Reshaping a minibinder for an archaeal cofactor biosynthesis domain

A tryptophan juts from a helical surface of the dinitrogenase iron-molybdenum cofactor biosynthesis domain-containing protein of a Candidatus Bathyarchaeota archaeon. It shares the site with a phenylalanine, an isoleucine, several small or polar residues and a loop bearing an arginine. The binder is a 67-residue protein with three helices. Every structure and every effect on binding described here comes from computation, not measurement.

Target sequence, possibly one domain of the protein: MRNMENSFSASGYGRGSGYGRRRGGMPPGAPPMPYPPQPMQPPKIPTGTFKVAIACEGNGGLDDVVSPRFGRCPAFTIVTIENRAVKNVEVMPNQAVYAARGAGIAAVQALASRGVNIIAAGRFGPWASSASAQFGIQLLIVPPGMRVRDAINAHILARR

Starting binder: EEKMTRAEIRELAREIFQEMSPENRRRQLEIYRKRAASGAFSDLDPDMKLFFEVMLELLEAWEEANQ

The predicted pose of the binder on its target:
């Protein structure tokens, strides 16, 4: 007989996305709320010459798209802005993507060593935020999927 | 990011330090010294404070050995 052969009815699957909501339900023993996140302010765009690193979903470049996450993106596009224009574009593969832990802080340290002043990505974790504050690097949240060139134009070059 | 043990934090600091060029290490040492002297590490999460303190220790030991 055709059973309930609904091949999946078995688990009747609810949701158990038991996940992520870590915020609401917290780990046992954790404090009721972690540190308030450090508020991010709109970046003050430097005058003169400066570098912006954009976290990318692919191999980098102005036609790549902004990654939703910073520390484990595959590559950064690093642009040098001078006199409100792009003077140079380079791509840096992100070695921190292979880190077992601490990818965000490792990525910030690598970008700091390249003289980066502003980092753009879809979101940043607390280690990346703390490290960037220590190096005076501004963080810019940009919608994931936006083209790198469009993000630069909209958030860096078009500021008033 | 998962919570790291103190040993893992020390290992992370060593790994990052080892990838730094000597020029980057000198620049970072200056920054770390200024931040430590101003008390900037005292307000950090304990795990992040440990990371930055270990990094400073590594940078200072490196500078002393390379005098």
């Amino acid at each position: 007989m055709r059973n309930m052969e609904n091949s999946f009815s078995a688990s009747g699957y609810g949701r158990g996305s038991g996940y992520g909501r870590r915020r609401g339900g917290m780990p046992p023993g954790a404090p009721p709320m972690p540190y308030p996140p450090q508020p991010m302010q709109p970046p003050k765009i430097p005058t003169g010459t400066f570098k912006v690193a954009i976290a990318c979903e692919g191999n980098g470049g102005l036609d790549d798209v902004v990654s939703p996450r910073f520390g484990r993106c595959p590559a950064f596009t690093i642009v040098t802005i001078e006199n409100r224009a792009v003077k140079n574009v380079e791509v840096m593969p992100n070695q921190a993507v292979y880190a077992a832990r601490g990818a965000g802080i490792a990525a910030v340290q690598a970008l700091a060593s390249r003289g980066v002043n502003i980092i753009a990505a879809g979101r940043f974790g607390p280690w990346a935020s703390s490290a960037s504050a220590q190096f005076g690097i501004q963080l810019l949240i940009v919608p994931p999927g936006m083209r790198v060139r469009d993000a630069i134009n909209a958030h860096i070059l078009a500021r008033r | 990011e998962e919570k790291m043990t103190r040993a893992e934090i020390r290992e992370l600091a060593r790994e990052i330090f080892q990838e730094m060029s000597p020029e980057n290490r000198r620049r970072q040492l200056e920054i770390y010294r200024k931040r430590a002297a101003s008390g900037a590490f005292s307000d950090l999460d304990p795990d992040m404070k440990l990371f930055f303190e270990v990094m400073l220790e590594l940078l200072e030991a490196w500078e002393e050995a390379n005098q």

At the outset, the binder's first helix lies along target residues R101, G102 and A106. Its second reaches the target's Q109, S113, Q134 and F135, and its third covers the target's I105 and the stretch from W127 to Q134.

The first mutant, F52->S in helix 3, ranks about level with the start and is not kept. The phenylalanine rests against target I105, A131 and Q134, whereas serine only grazes Q134. The binder shifts and its M48 reaches target A131, which may offset the loss of the ring.

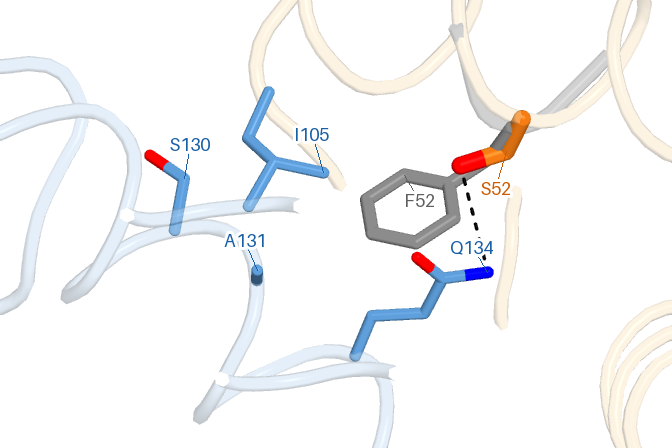
F52->S, with the old side chain in gray, the new one in orange and target I105, S130, A131 and Q134 in blue. Each close-up shows one of several predicted models, with close polar atoms joined by dashes; only those that persist from model to model count as bonds in the text.

N24->T, in helix 2, also leaves the ranking about where it was. The asparagine only brushes target S113, and the mutant cannot be placed reliably on the target, so the threonine's contacts are unknown. The starting design stays.

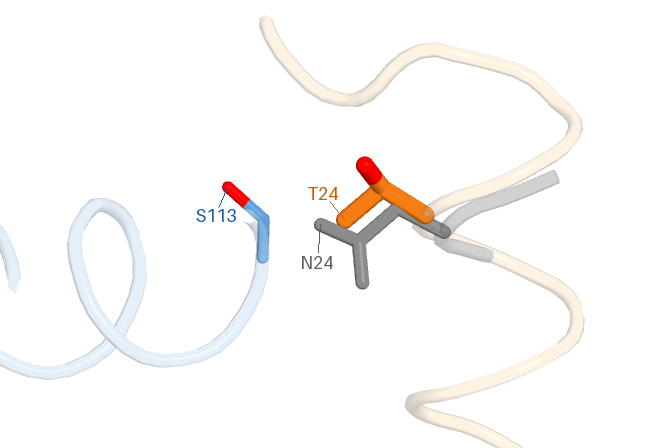
N24->T beside target S113.

With I16->L in helix 1, the design ranks higher. Isoleucine contacts target A106, while leucine spans both A106 and Q109. Moving the branch one carbon away from the backbone probably fits this surface better. As the pose adjusts, binder F52 meets target S130 and binder Y32 loses its hydrogen bond to target Q109. This mutant becomes the best design so far.

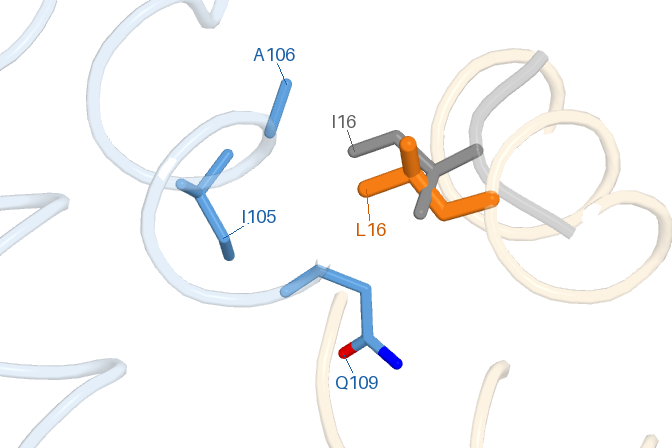
I16->L with target I105, A106 and Q109.

A mutant combining Q18->A, N24->V and M48->L ranks lower and is dropped. Beforehand, Q18 in helix 1 has no lasting target contact, N24 lies against target S113, and M48 in helix 3 touches target P126 and W127. Afterward there is no dependable pose, so the contacts cannot say which replacement is responsible.

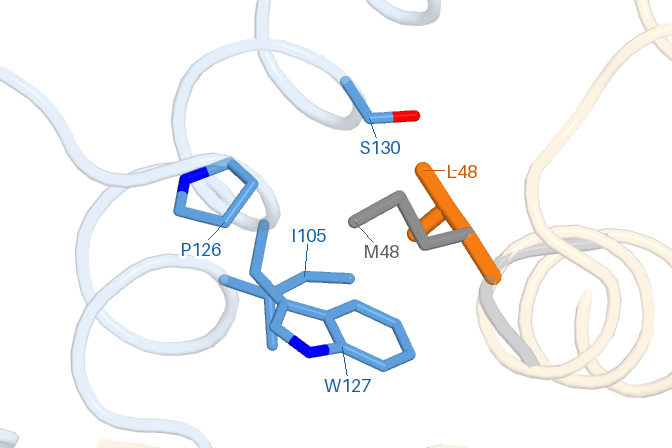
M48->L, with the mutant laid onto the earlier pose, near target I105, P126, W127 and S130.

Y32->F, in helix 2, ranks higher. Tyrosine touches target F135, and phenylalanine touches Q134 as well, in a shifted pose that also brings binder M48 against target S130. The hydroxyl has already lost its bond to target Q109, so removing it may spare the cost of burying an unpaired polar group. F32 is carried forward with L16.

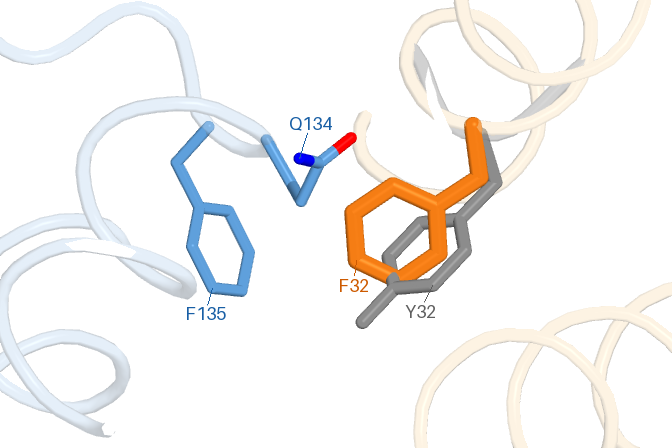
Y32->F by target Q134 and F135, with the old binder laid onto the new pose.

Together, E8->S, Q28->I and F52->S make little difference to the rank. In helix 1, S8 nearly loses touch with target R101, while in helix 2, I28 meets target F135 as glutamine did. S52 gives up target I105, S130 and A131 but hydrogen-bonds to Q134. The binder moves, and gains such as a salt bridge from its E11 to target R101 may balance losses such as the contact of its F51 with target W127. None of these replacements is kept.

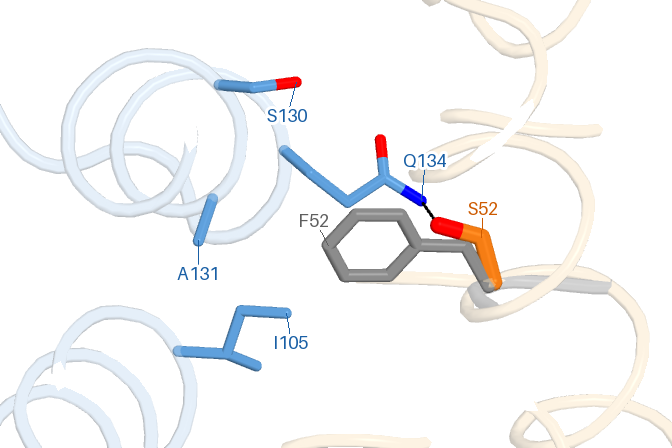
F52->S among target I105, S130, A131 and Q134.

The mutant with Q28->F, I31->R and M48->L ranks far higher. F28 keeps the contact with target F135 and extends to A112, a nonpolar pair well suited to an aromatic ring. R31, a turn along helix 2, lies against target Q134 as well as F135 and donates hydrogen bonds to the backbone of A133 and Q134. Carbonyls near the end of a helix often lack partners, which makes them natural acceptors for arginine. L48 exchanges target P126 for I105 while holding W127 and S130.

In the altered pose, binder N24 bonds to the backbone of target S113 and binder F52 moves off target S130 and onto F135, although binder F51 leaves target W127. No single replacement can be credited from this comparison, and all three enter the best design so far.

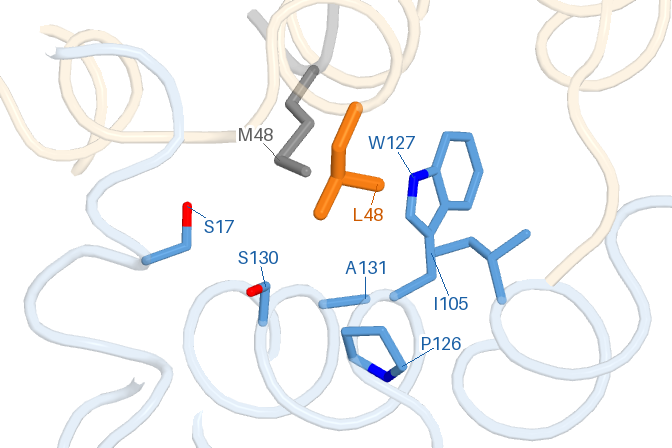
M48->L with target residues including I105, P126, W127, S130 and A131.

K34->E reverses a charge on helix 2, and the rank holds steady. The pose shifts, but neither side chain has a lasting partner on the target, which probably explains the indifference. Lysine stays.

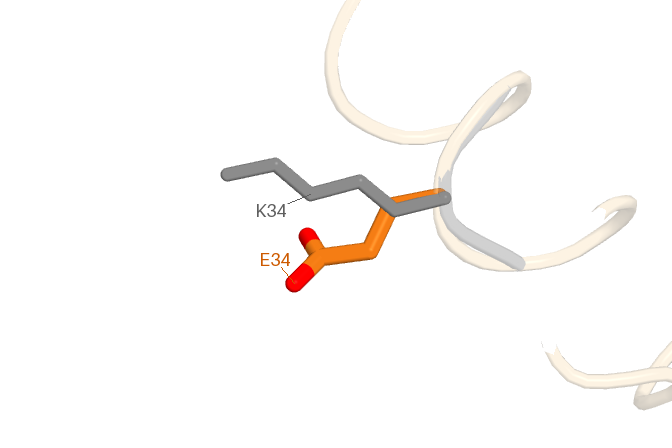
K34->E, with the old binder laid onto the new pose and no target residue near enough to draw.

Combining K3->N, R6->P and A7->E yields a similar rank too. None of the original residues, in the opening loop and helix 1, engages the target steadily, and neither do P6 and E7. N3 forms a hydrogen bond to target R101 through its backbone, and binder M20 reaches target Q109, but these additions bring no evident benefit and the mutant is set aside.

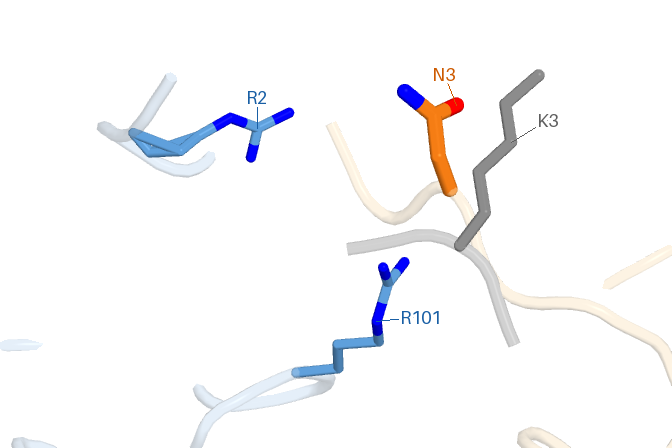
K3->N near target R2 and R101.

The loop replacement D43->K ranks alongside the best design so far and is not adopted. Neither residue makes steady contact with the target. Binder D45 gains a hydrogen bond to target W127, apparently with little consequence.

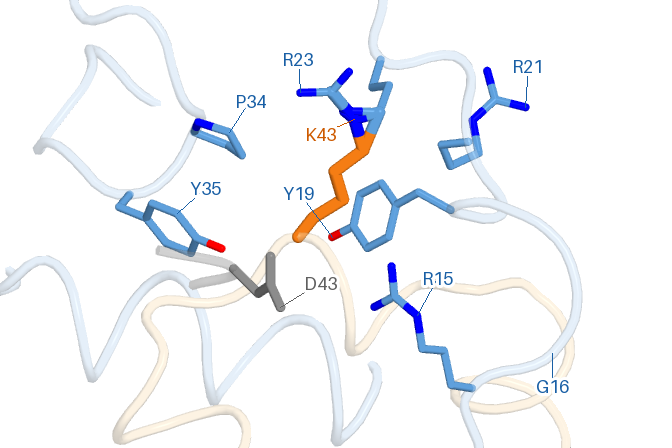
D43->K with target residues including R15, Y19, R21 and R23.

After F17->Q in helix 1, the ranking is essentially unchanged. Both side chains merely skim target Q109, which suggests that the ring contributes little to the interface. Binder M20 again meets target Q109, and F17 is retained.

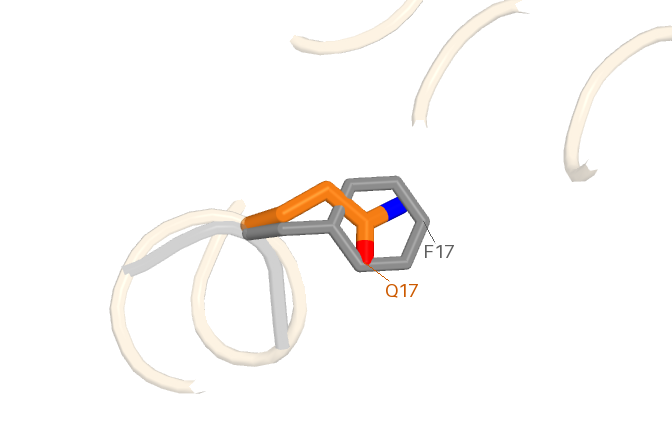
F17->Q, with the old binder laid onto the new pose and no target residue within drawing range.

E8->D ranks about the same, so glutamate remains. Aspartate is a methylene shorter, yet it preserves both the packing and the salt bridge with target R101. Either acid seems able to reach this long, flexible partner.

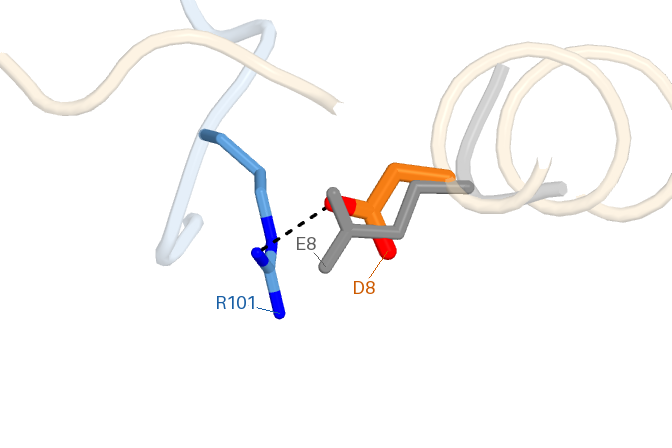
E8->D opposite target R101.

F28->T, A40->L and M55->Q give a mutant that ranks far lower and is discarded. The small threonine loses target A112 and scarcely reaches F135. The hydrogen bonds from binder N24 and R31 to the target backbone also disappear. In the loop, L40 only grazes target Q134, as alanine did, and in helix 3, Q55 turns a faint contact with target Q109 into a hydrogen bond. Loss of the ring at position 28 is the likeliest cause, though it is not tested alone.

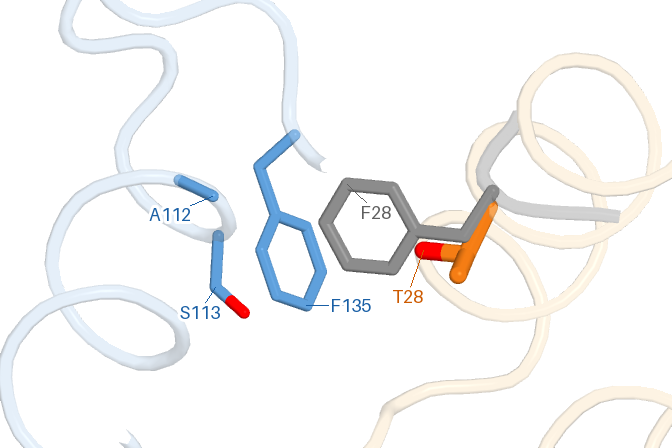
F28->T with target A112, S113 and F135.

With F28->Q, R31->I and R35->K, all in helix 2, the design again ranks far lower, and nothing is carried forward. Q28 and I31 still touch target F135, but the first loses A112 and the second loses the backbone bonds to A133 and Q134. In the shifted pose, K35 lies against target Q134 and bonds to the backbone of A133, whereas arginine bonded to Q134. From this mutant alone, any of the replacements could be to blame.

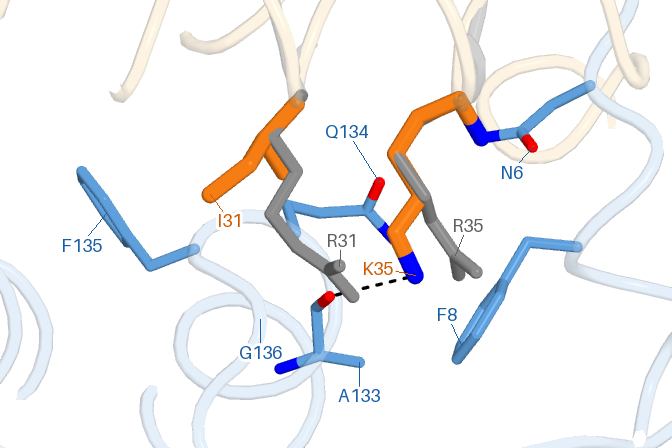
R31->I and R35->K by target A133, Q134, F135 and G136, with the old binder laid onto the new pose.

R31->L on its own ranks about equal to the best design so far, which keeps its arginine. Leucine rests against target F135 but cannot make arginine's hydrogen bonds. Meanwhile binder R35 settles against target Q134 and binder D45 bonds to target W127. The bonds from R31 therefore look dispensable, at least with leucine in its place. This strengthens the inference that losing F28, common to both large drops, matters more.

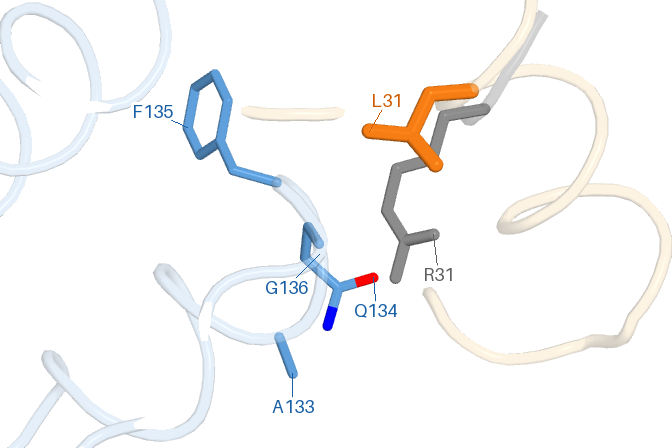
R31->L beside target A133, Q134, F135 and G136.

E2->Q, in the opening loop, has no appreciable effect on the rank and is not kept. Glutamate only brushes target A100 and R101, and glutamine has no steady contact, so there is probably little to lose.

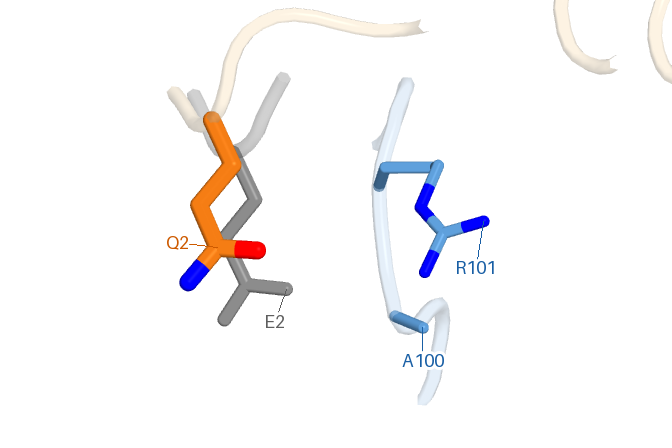
E2->Q near target A100 and R101.

The best design overall carries I16->L, Q28->F, I31->R, Y32->F and M48->L. It ranks far higher than the start, and its interface is predicted with confidence.

Final binder: EEKMTRAEIRELARELFQEMSPENRRRFLERFRKRAASGAFSDLDPDLKLFFEVMLELLEAWEEANQ

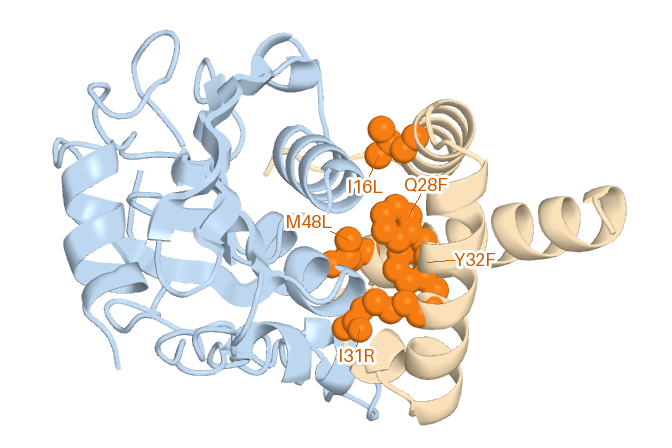
The final complex, with the target in pale blue, the binder in pale orange and side chains that differ from the start as orange spheres.

The predictions favor a binder that surrounds the target's F135 with nonpolar surface. That means phenylalanine at binder position 28, reaching across to target A112, and phenylalanine in preference to tyrosine at 32. Position 31 accepts arginine or leucine, both of which lay aliphatic carbons against the target's ring. On helix 1, leucine is favored over isoleucine at 16, where it covers target A106 and Q109, and either acid at 8 pairs with target R101.

On the binder's third helix, L48, F51 and F52 cover the patch around target I105, W127 and A131. The evidence here is weaker, since L48 appears in both a higher-ranking and a lower-ranking combination, and earlier designs tolerate serine at 52. Binder N24 supplies a hydrogen bond to target S113 and seems worth keeping, as both mutants that replace it lack a reliable pose. The main thing to avoid appears to be a small or polar residue at binder position 28, while charge changes away from the interface and extra hydrogen bonds at its edge bring little predicted gain.